# Substitutions in a minibinder against a Bacteroidota single-stranded DNA-binding protein

The target was a single-stranded DNA-binding protein from Bacteroidota.

Target sequence: MKTFRNHVQLIGRLGADPEVKNLEKGMKVARLSLATNEVIMRQGKRVEETSWHRLVVWGKLASTCEQYLRKGREIAVSGKLTYNTWKDNKGQMHTDTQIVVSELLLLGSPAAAR

Starting binder: MSREEAKAVLRDLYDYLRAAEDDPREASFEASSFLMFYAENLGPGDEAARAVYQGRLTFDEMLEIIRYIMRKEFGEDR

Backbone model:
């Protein structure tokens, strides 16, 4: 379900091949590392800034990721921002973010000729 | 996703979280992401769905939510 309350859209390139885990009953989860690049002006010069995003994809869409995505592929995704809180072995709390992807578009040309 | 797939994954995640008590990061990532993926199946107004959508679940809260879903949706927990 898409809502304005929690909705993220990103366009970027994969920094690595998808990491795919197979669970029982044929369920899959794929983890993606996505780089987004923005050009800003800093003291009259064009500077590229890169942000890294952790994406997670479940089910049939994860199979699509496994089959068609590789390092460097440009994609557009939409999904929900989530926060993962965990305690390390020293008792310290950590909060990490990830995006649970609901839609994914492959952009540009596939590397089928390779 | 079938009910059988969902049940199996939830059971596996519960076991994974329980086994990962000393090093919970990866199990917590996996469980929280699946709960977000699954949450629309819980119906409007469900307190567990609201907790999942807020995105601030602790390790213990995830265990409790999975147990709750297994009881409510699948009739399990003896």
């Amino acid at each position: 379900m898409k809502t304005f309350r929690n909705h993220v859209q990103l366009i970027g390139r994969l920094g690595a091949d998808p990491e795919v885990k197979n669970l029982e009953k044929g369920m899959k989860v794929a983890r993606l590392s996505l780089a987004t690049n923005e050009v800003i002006m800093r003291q009259g010069k064009r500077v590229e800034e890169t942000s890294w995003h952790r994406l997670v994809v479940w089910g049939k869409l994860a199979s699509t990721c496994e089959q068609y995505l590789r390092k460097g592929r440009e994609i557009a995704v939409s999904g929900k921002l989530t926060y993962n809180t965990w305690k390390d072995n020293k008792g310290q709390m950590h909060t990490d973010t990830q995006i649970v992807v609901s839609e994914l578009l492959l952009l540009g040309s596939p590397a089928a000729a390779r | 996703m079938s009910r059988e797939e969902a049940k199996a994954v939830l059971r596996d995640l519960y076991d994974y979280l329980r086994a990962a008590e000393d090093d919970p990061r990866e199990a917590s990532f996996e469980a929280s992401s699946f709960l977000m993926f699954y949450a629309e199946n819980l119906g409007p107004g469900d307190e567990a769905a609201r907790a999942v959508y807020q995105g601030r679940l602790t390790f213990d809260e995830m265990l409790e939510i999975i147990r709750y879903i297994m009881r409510k949706e699948f009739g399990e927990d003896r």

All structures and binding effects described here were computed, not measured.

## Lysine in place of Phe59

Lysine in place of the binder's Phe59, in helix 4, left computed binding about level with the start. Phenylalanine had only grazed target Thr85, and lysine found no lasting partner, so there was probably little to lose. The starting binder remained the working design.

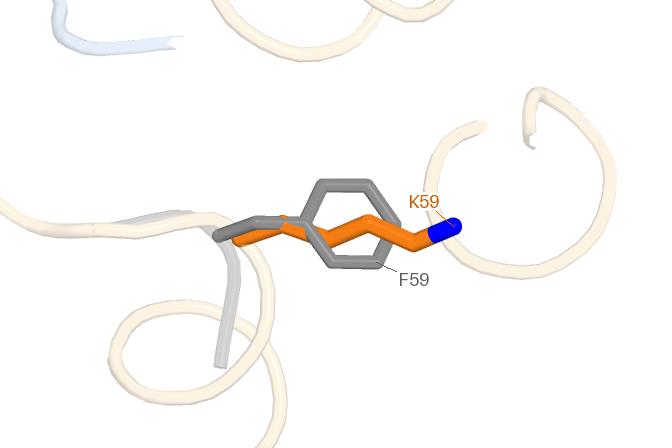
Lysine (orange) in place of Phe59 (gray), with no target residue, otherwise shown in blue, near enough to draw. Here and below, any dashes link polar atoms that lie close in one sampled model; some don't hold up in repeat predictions, and the text doesn't count them.

## Tryptophan in place of Phe29

With tryptophan in place of Phe29 in helix 2, the modelled interaction got much stronger. Phenylalanine had rested against target Arg54, Asn84, Asp96 and Gln98. Tryptophan lay against target Val29, Arg31 and Val56 instead, keeping the backbone hydrogen bond to Gln98. The larger ring plausibly suited the two valines and the arginine's long side chain.

Binder Ser28 also gained hydrogen bonds to target Asn84 and the Thr85 backbone, plus contact with Trp86. This variant became the working design.

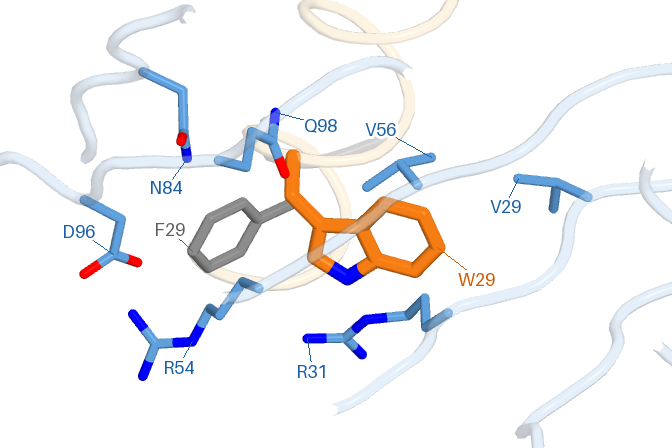
Tryptophan in place of Phe29, among target Val29, Arg31, Arg54, Val56, Asn84, Asp96 and Gln98.

## Leucine in place of Glu26, lysine in place of Arg56

Combining leucine in place of Glu26 with lysine in place of Arg56 sent computed binding sharply down. In helix 2, leucine still touched target Arg31 but could not replace glutamate's salt bridge. In the loop, arginine had lain against target Tyr83 and Thr85 and shared a backbone hydrogen bond with Tyr83, whereas lysine only skimmed that strand. Either loss could have mattered, and neither substitution was kept.

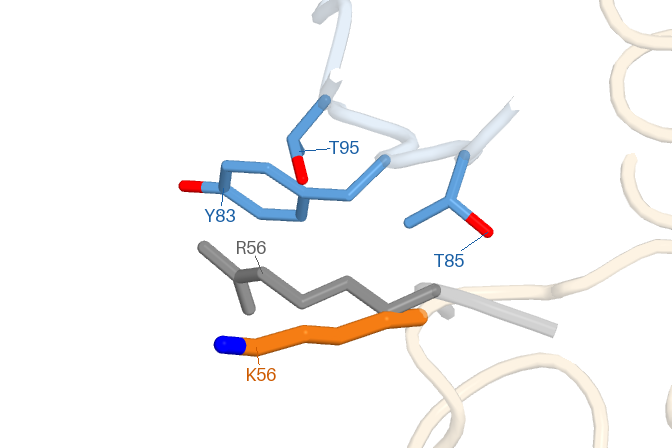
Lysine in place of Arg56, beside target Tyr83, Thr85 and Thr95.

## Asparagine in place of Ser33

Asparagine in place of Ser33, in helix 2, made the modelled interaction much weaker. Serine had sat against target Val56 and hydrogen-bonded to Trp58. The variant could not be placed reliably on the target, so crowding by the larger amide was only a possibility. Serine stayed.

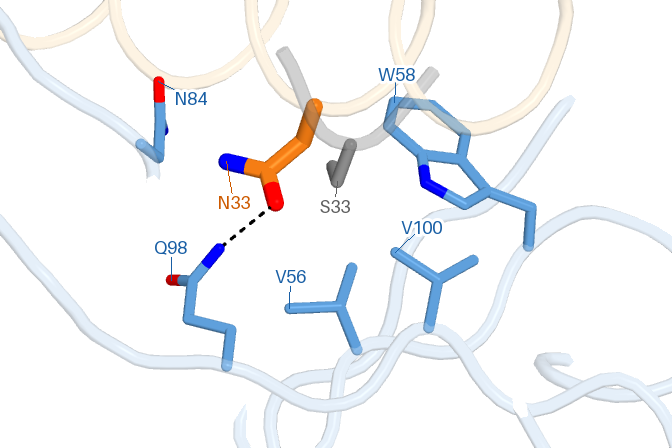
Asparagine in place of Ser33, with target Val56, Trp58, Asn84, Gln98 and Val100.

## Alanine in place of Ser33

With alanine in place of Ser33, computed binding fell steeply, and the bound arrangement was again uncertain. Alanine is small but lacks the hydroxyl that bonded to target Trp58. Together, the two discarded variants suggested that this site needed both small size and a precisely positioned hydrogen bond.

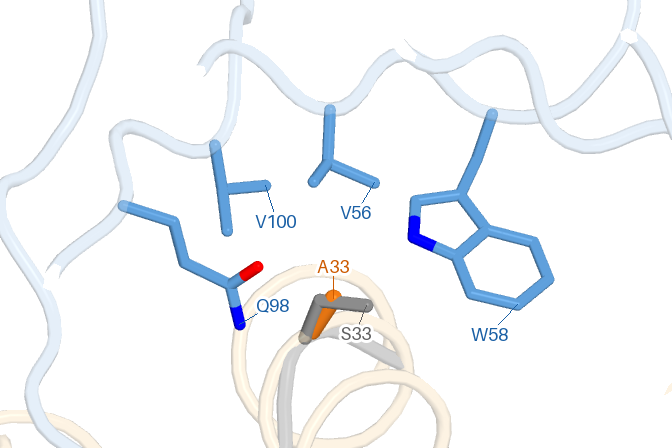
Alanine in place of Ser33, with target Val56, Trp58, Gln98 and Val100.

## Histidine in place of Phe34, leucine in place of Phe37

Histidine in place of Phe34 and leucine in place of Phe37 together weakened the modelled interaction greatly. Both helix 2 phenylalanines had leaned on target Trp58, and a more polar ring and a smaller aliphatic group might have covered it less well. No dependable complex emerged to check this, and the two effects could not be separated. Both phenylalanines were retained.

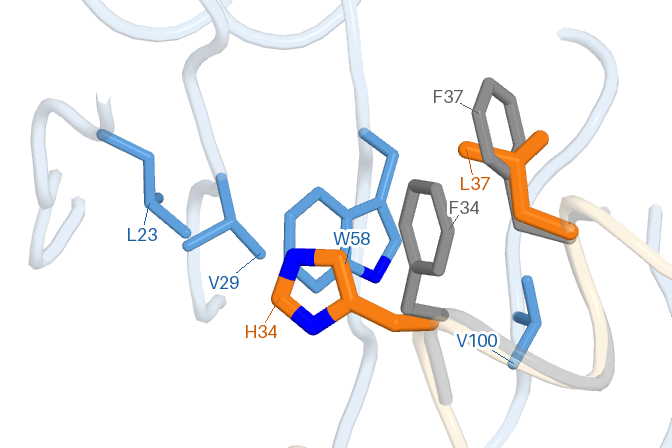
Histidine in place of Phe34 and leucine in place of Phe37, overlaid on the earlier design's pose beside target Leu23, Val29, Trp58 and Val100.

## Glutamate in place of Asp12, glutamine in place of Gly55

Given glutamate in place of Asp12 and glutamine in place of Gly55, computed binding went up. In helix 1, aspartate had touched the like-charged target Glu24. The longer glutamate remained near that charge but reached Leu23 and hydrogen-bonded to the Glu24 backbone.

In the loop, glycine had hardly met target Tyr83, while glutamine hydrogen-bonded to the backbones of Leu81 and Tyr83 and rested on Thr82. Either substitution or both could explain the gain, and both joined Trp29 in the working design.

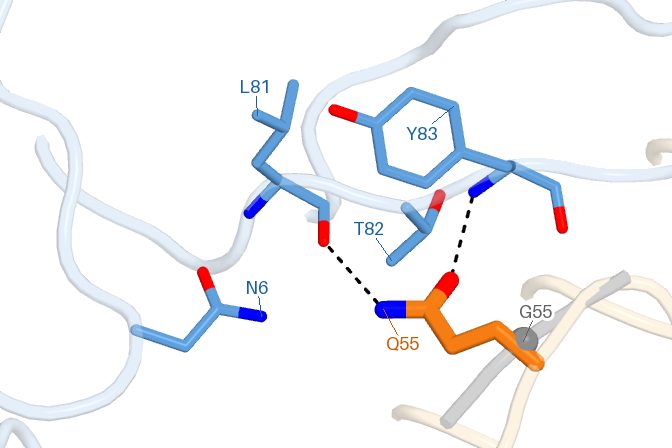
Glutamine in place of Gly55, near target Asn6, Leu81, Thr82 and Tyr83.

## Lysine in place of Arg25

Lysine in place of Arg25, in helix 2, lowered computed binding by a wide margin. It kept the contact with target Trp86 and no longer sat close to the like-charged Arg54, but lost the salt bridge to Asp96. Binder Pro24 also lost contact with target Trp86, and binder Ser28 lost its hydrogen bonds. Arginine's broad, far-reaching tip apparently supplied something that charge alone did not, and it stayed.

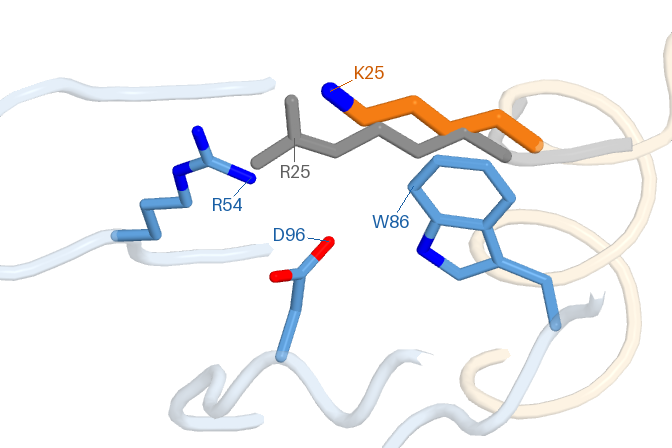
Lysine in place of Arg25, with target Arg54, Trp86 and Asp96.

## Glutamine in place of Met36, alanine in place of Gln55

A variant with glutamine in place of Met36 and alanine in place of Gln55 had a weaker modelled interaction. Methionine, in helix 2, had spanned target Lys80, Thr82 and Val100. Glutamine hydrogen-bonded to Lys80 and still touched Thr82, but gave up the nonpolar Val100. Alanine lost the loop's hydrogen bonds to the target Leu81 and Tyr83 backbones. Both losses were plausible causes, and the pair was dropped.

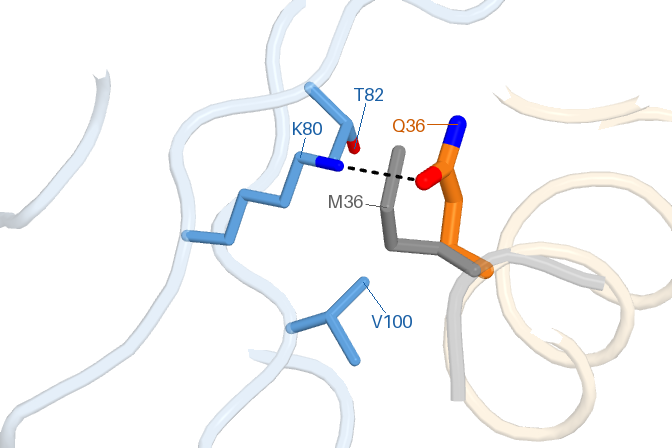
Glutamine in place of Met36, facing target Lys80, Thr82 and Val100.

## Proline in place of Glu47

Proline in place of Glu47 left the modelled interaction essentially unchanged. Neither residue made a persistent target contact from this helix 3 position. Proline often disrupts helices, but no clear cost appeared here. The working design kept glutamate.

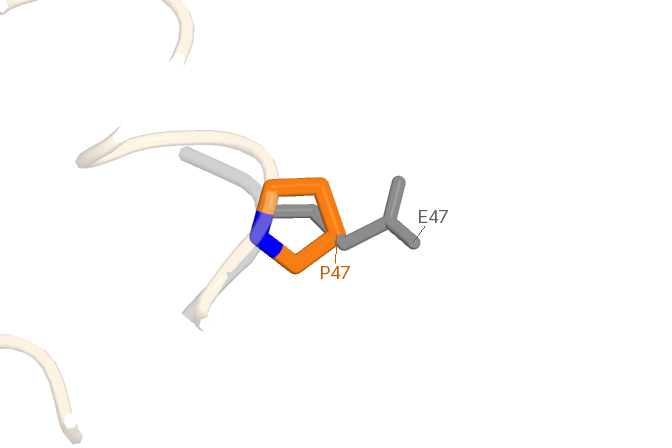
Proline in place of Glu47, with no target residue close enough to show.

## Aspartate in place of Glu5, phenylalanine in place of Tyr53

Pairing aspartate in place of Glu5 with phenylalanine in place of Tyr53 drove computed binding far down. Either acid in helix 1 touched target Lys25, and neither ring in helix 3 steadily engaged the target, so local contacts did not explain the drop. The effect may have been indirect: binder Ser28 lost its contacts with target Asn84 and Trp86, and binder Gln55 lost its bond to target Leu81. Neither substitution was carried forward.

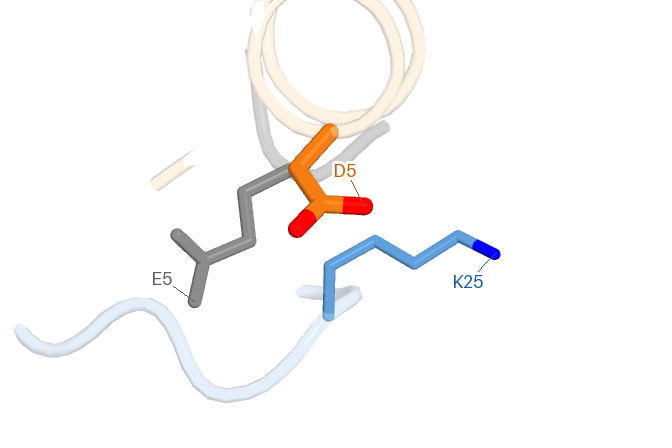
Aspartate in place of Glu5, next to target Lys25.

## Phenylalanine in place of Glu12

With phenylalanine in place of Glu12, the modelled interaction got weaker. The ring maintained contact with target Leu23 and removed the charge near Glu24, but lost the hydrogen bond to that residue's backbone. Binder Glu30 also came away from target Trp58. These losses seemed to outweigh any relief from repulsion, and glutamate remained.

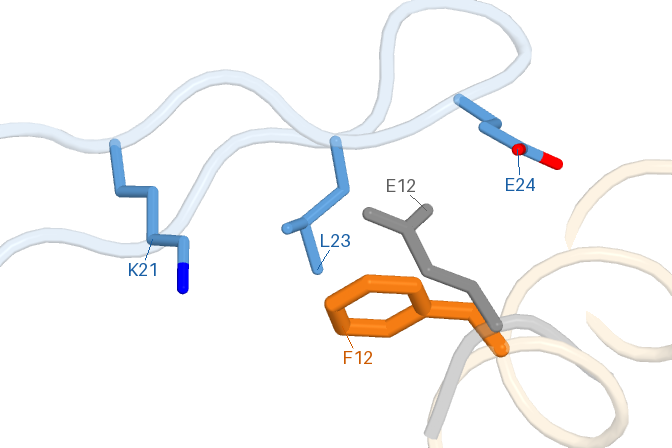
Phenylalanine in place of Glu12, alongside target Lys21, Leu23 and Glu24.

## Valine in place of Met36

Valine in place of Met36 brought computed binding down. It touched the same target residues, Lys80, Thr82 and Val100, but binder Ser28 lost its hold on target Asn84, Thr85 and Trp86. A short, branched side chain may have changed how helix 2 was seated. Methionine was kept.

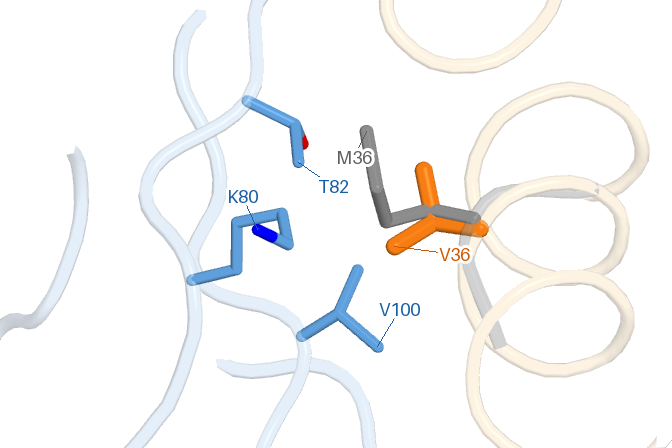
Valine in place of Met36, facing target Lys80, Thr82 and Val100.

## Glutamine in place of Glu12, phenylalanine in place of Leu13

Glutamine in place of Glu12, together with phenylalanine in place of Leu13, made the modelled interaction far weaker. In helix 1, glutamate had engaged target Leu23 and the Glu24 backbone, while leucine had only brushed target Leu23. Without a trustworthy structure for the variant, the cause remained open. The working design was unchanged.

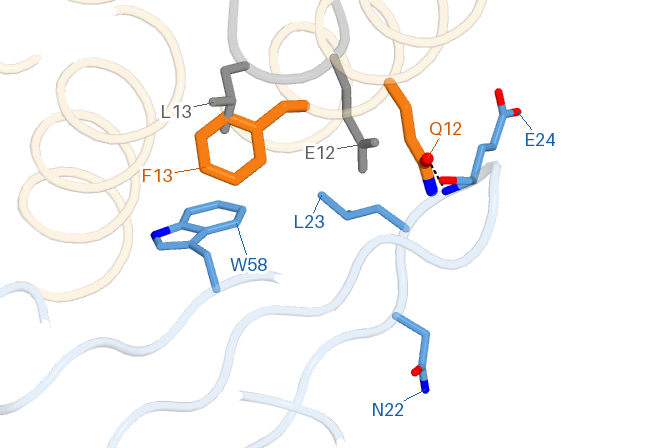
Glutamine in place of Glu12 and phenylalanine in place of Leu13, with target Asn22, Leu23, Glu24 and Trp58.

## Glutamate in place of Tyr16

With glutamate in place of Tyr16 in helix 1, computed binding dropped heavily. Tyrosine had scarcely reached target Lys21, and glutamate formed a salt bridge with it. However, binder Pro24 and Ser28 both lost contact with target Trp86, and Ser28 lost its bond to the target Thr85 backbone. The new ion pair apparently could not offset the changes elsewhere, and tyrosine stayed.

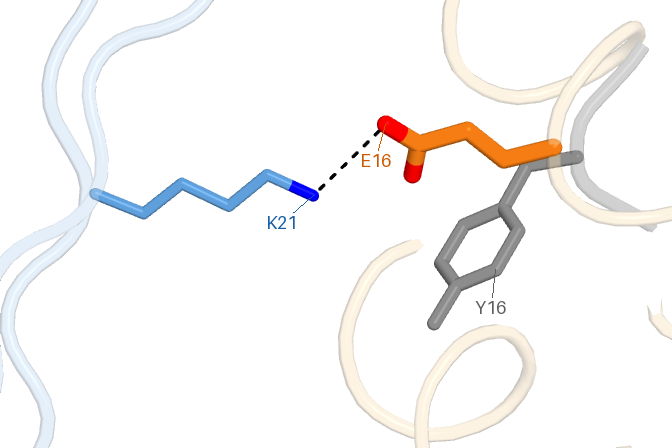
Glutamate in place of Tyr16, near target Lys21.

## Aspartate in place of Glu5

On its own, aspartate in place of Glu5 weakened the modelled interaction and was not kept. Contact with target Lys25 persisted, but binder Ser28 lost its hydrogen bonds and binder Arg56 came off target Thr85. How the shorter acid led to this was unclear. The larger drop in the earlier pair suggested that phenylalanine at position 53 had added a cost.

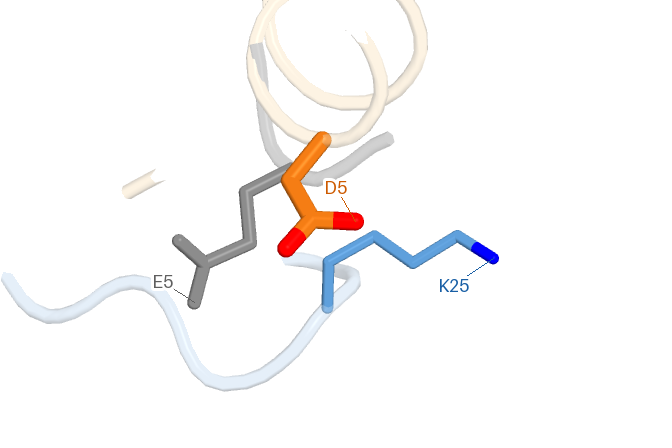
Aspartate in place of Glu5, shown with target Lys25.

## What the predictions favor

The best design carried tryptophan in place of Phe29, glutamate in place of Asp12 and glutamine in place of Gly55. Its interface was confidently modelled, and its computed binding was far above that of the start.

Final binder: MSREEAKAVLRELYDYLRAAEDDPREASWEASSFLMFYAENLGPGDEAARAVYQQRLTFDEMLEIIRYIMRKEFGEDR

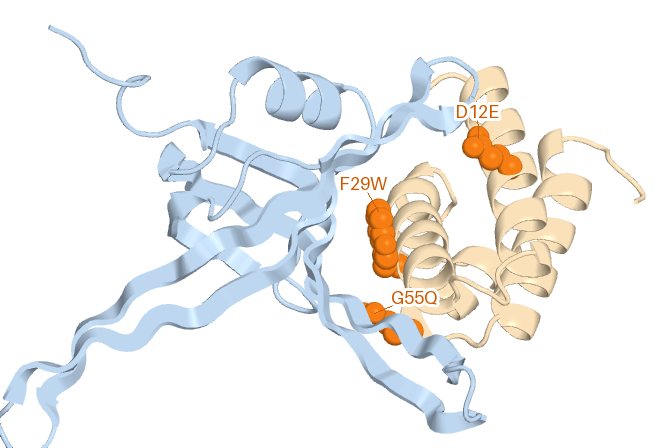
The final complex, with the target pale blue, the binder pale orange and the substituted side chains as orange spheres.

The predictions favor an interface built around binder helix 2. Position 29 prefers tryptophan against target Val29, Arg31 and Val56. Position 33 calls for serine bonded to target Trp58, position 25 for arginine paired with target Asp96, and position 36 for methionine's long, flexible side chain. On evidence from paired substitutions only, binder Phe34 and Phe37 are worth keeping on target Trp58, as are binder Glu26 opposite target Arg31 and the loop's Arg56 along target Tyr83 and Thr85.

On either side of that helix, the models favor polar side chains long enough to hydrogen-bond to the target backbone, as binder Glu12 and Gln55 did together. They disfavor shortening Glu5, trading Tyr16 for an acid, and even the conservative swaps tried at Arg25 and Ser33. A recurring warning sign in the weaker predictions was binder Ser28 losing contacts with target Asn84, Thr85 or Trp86, so substitutions that loosen that patch are best avoided.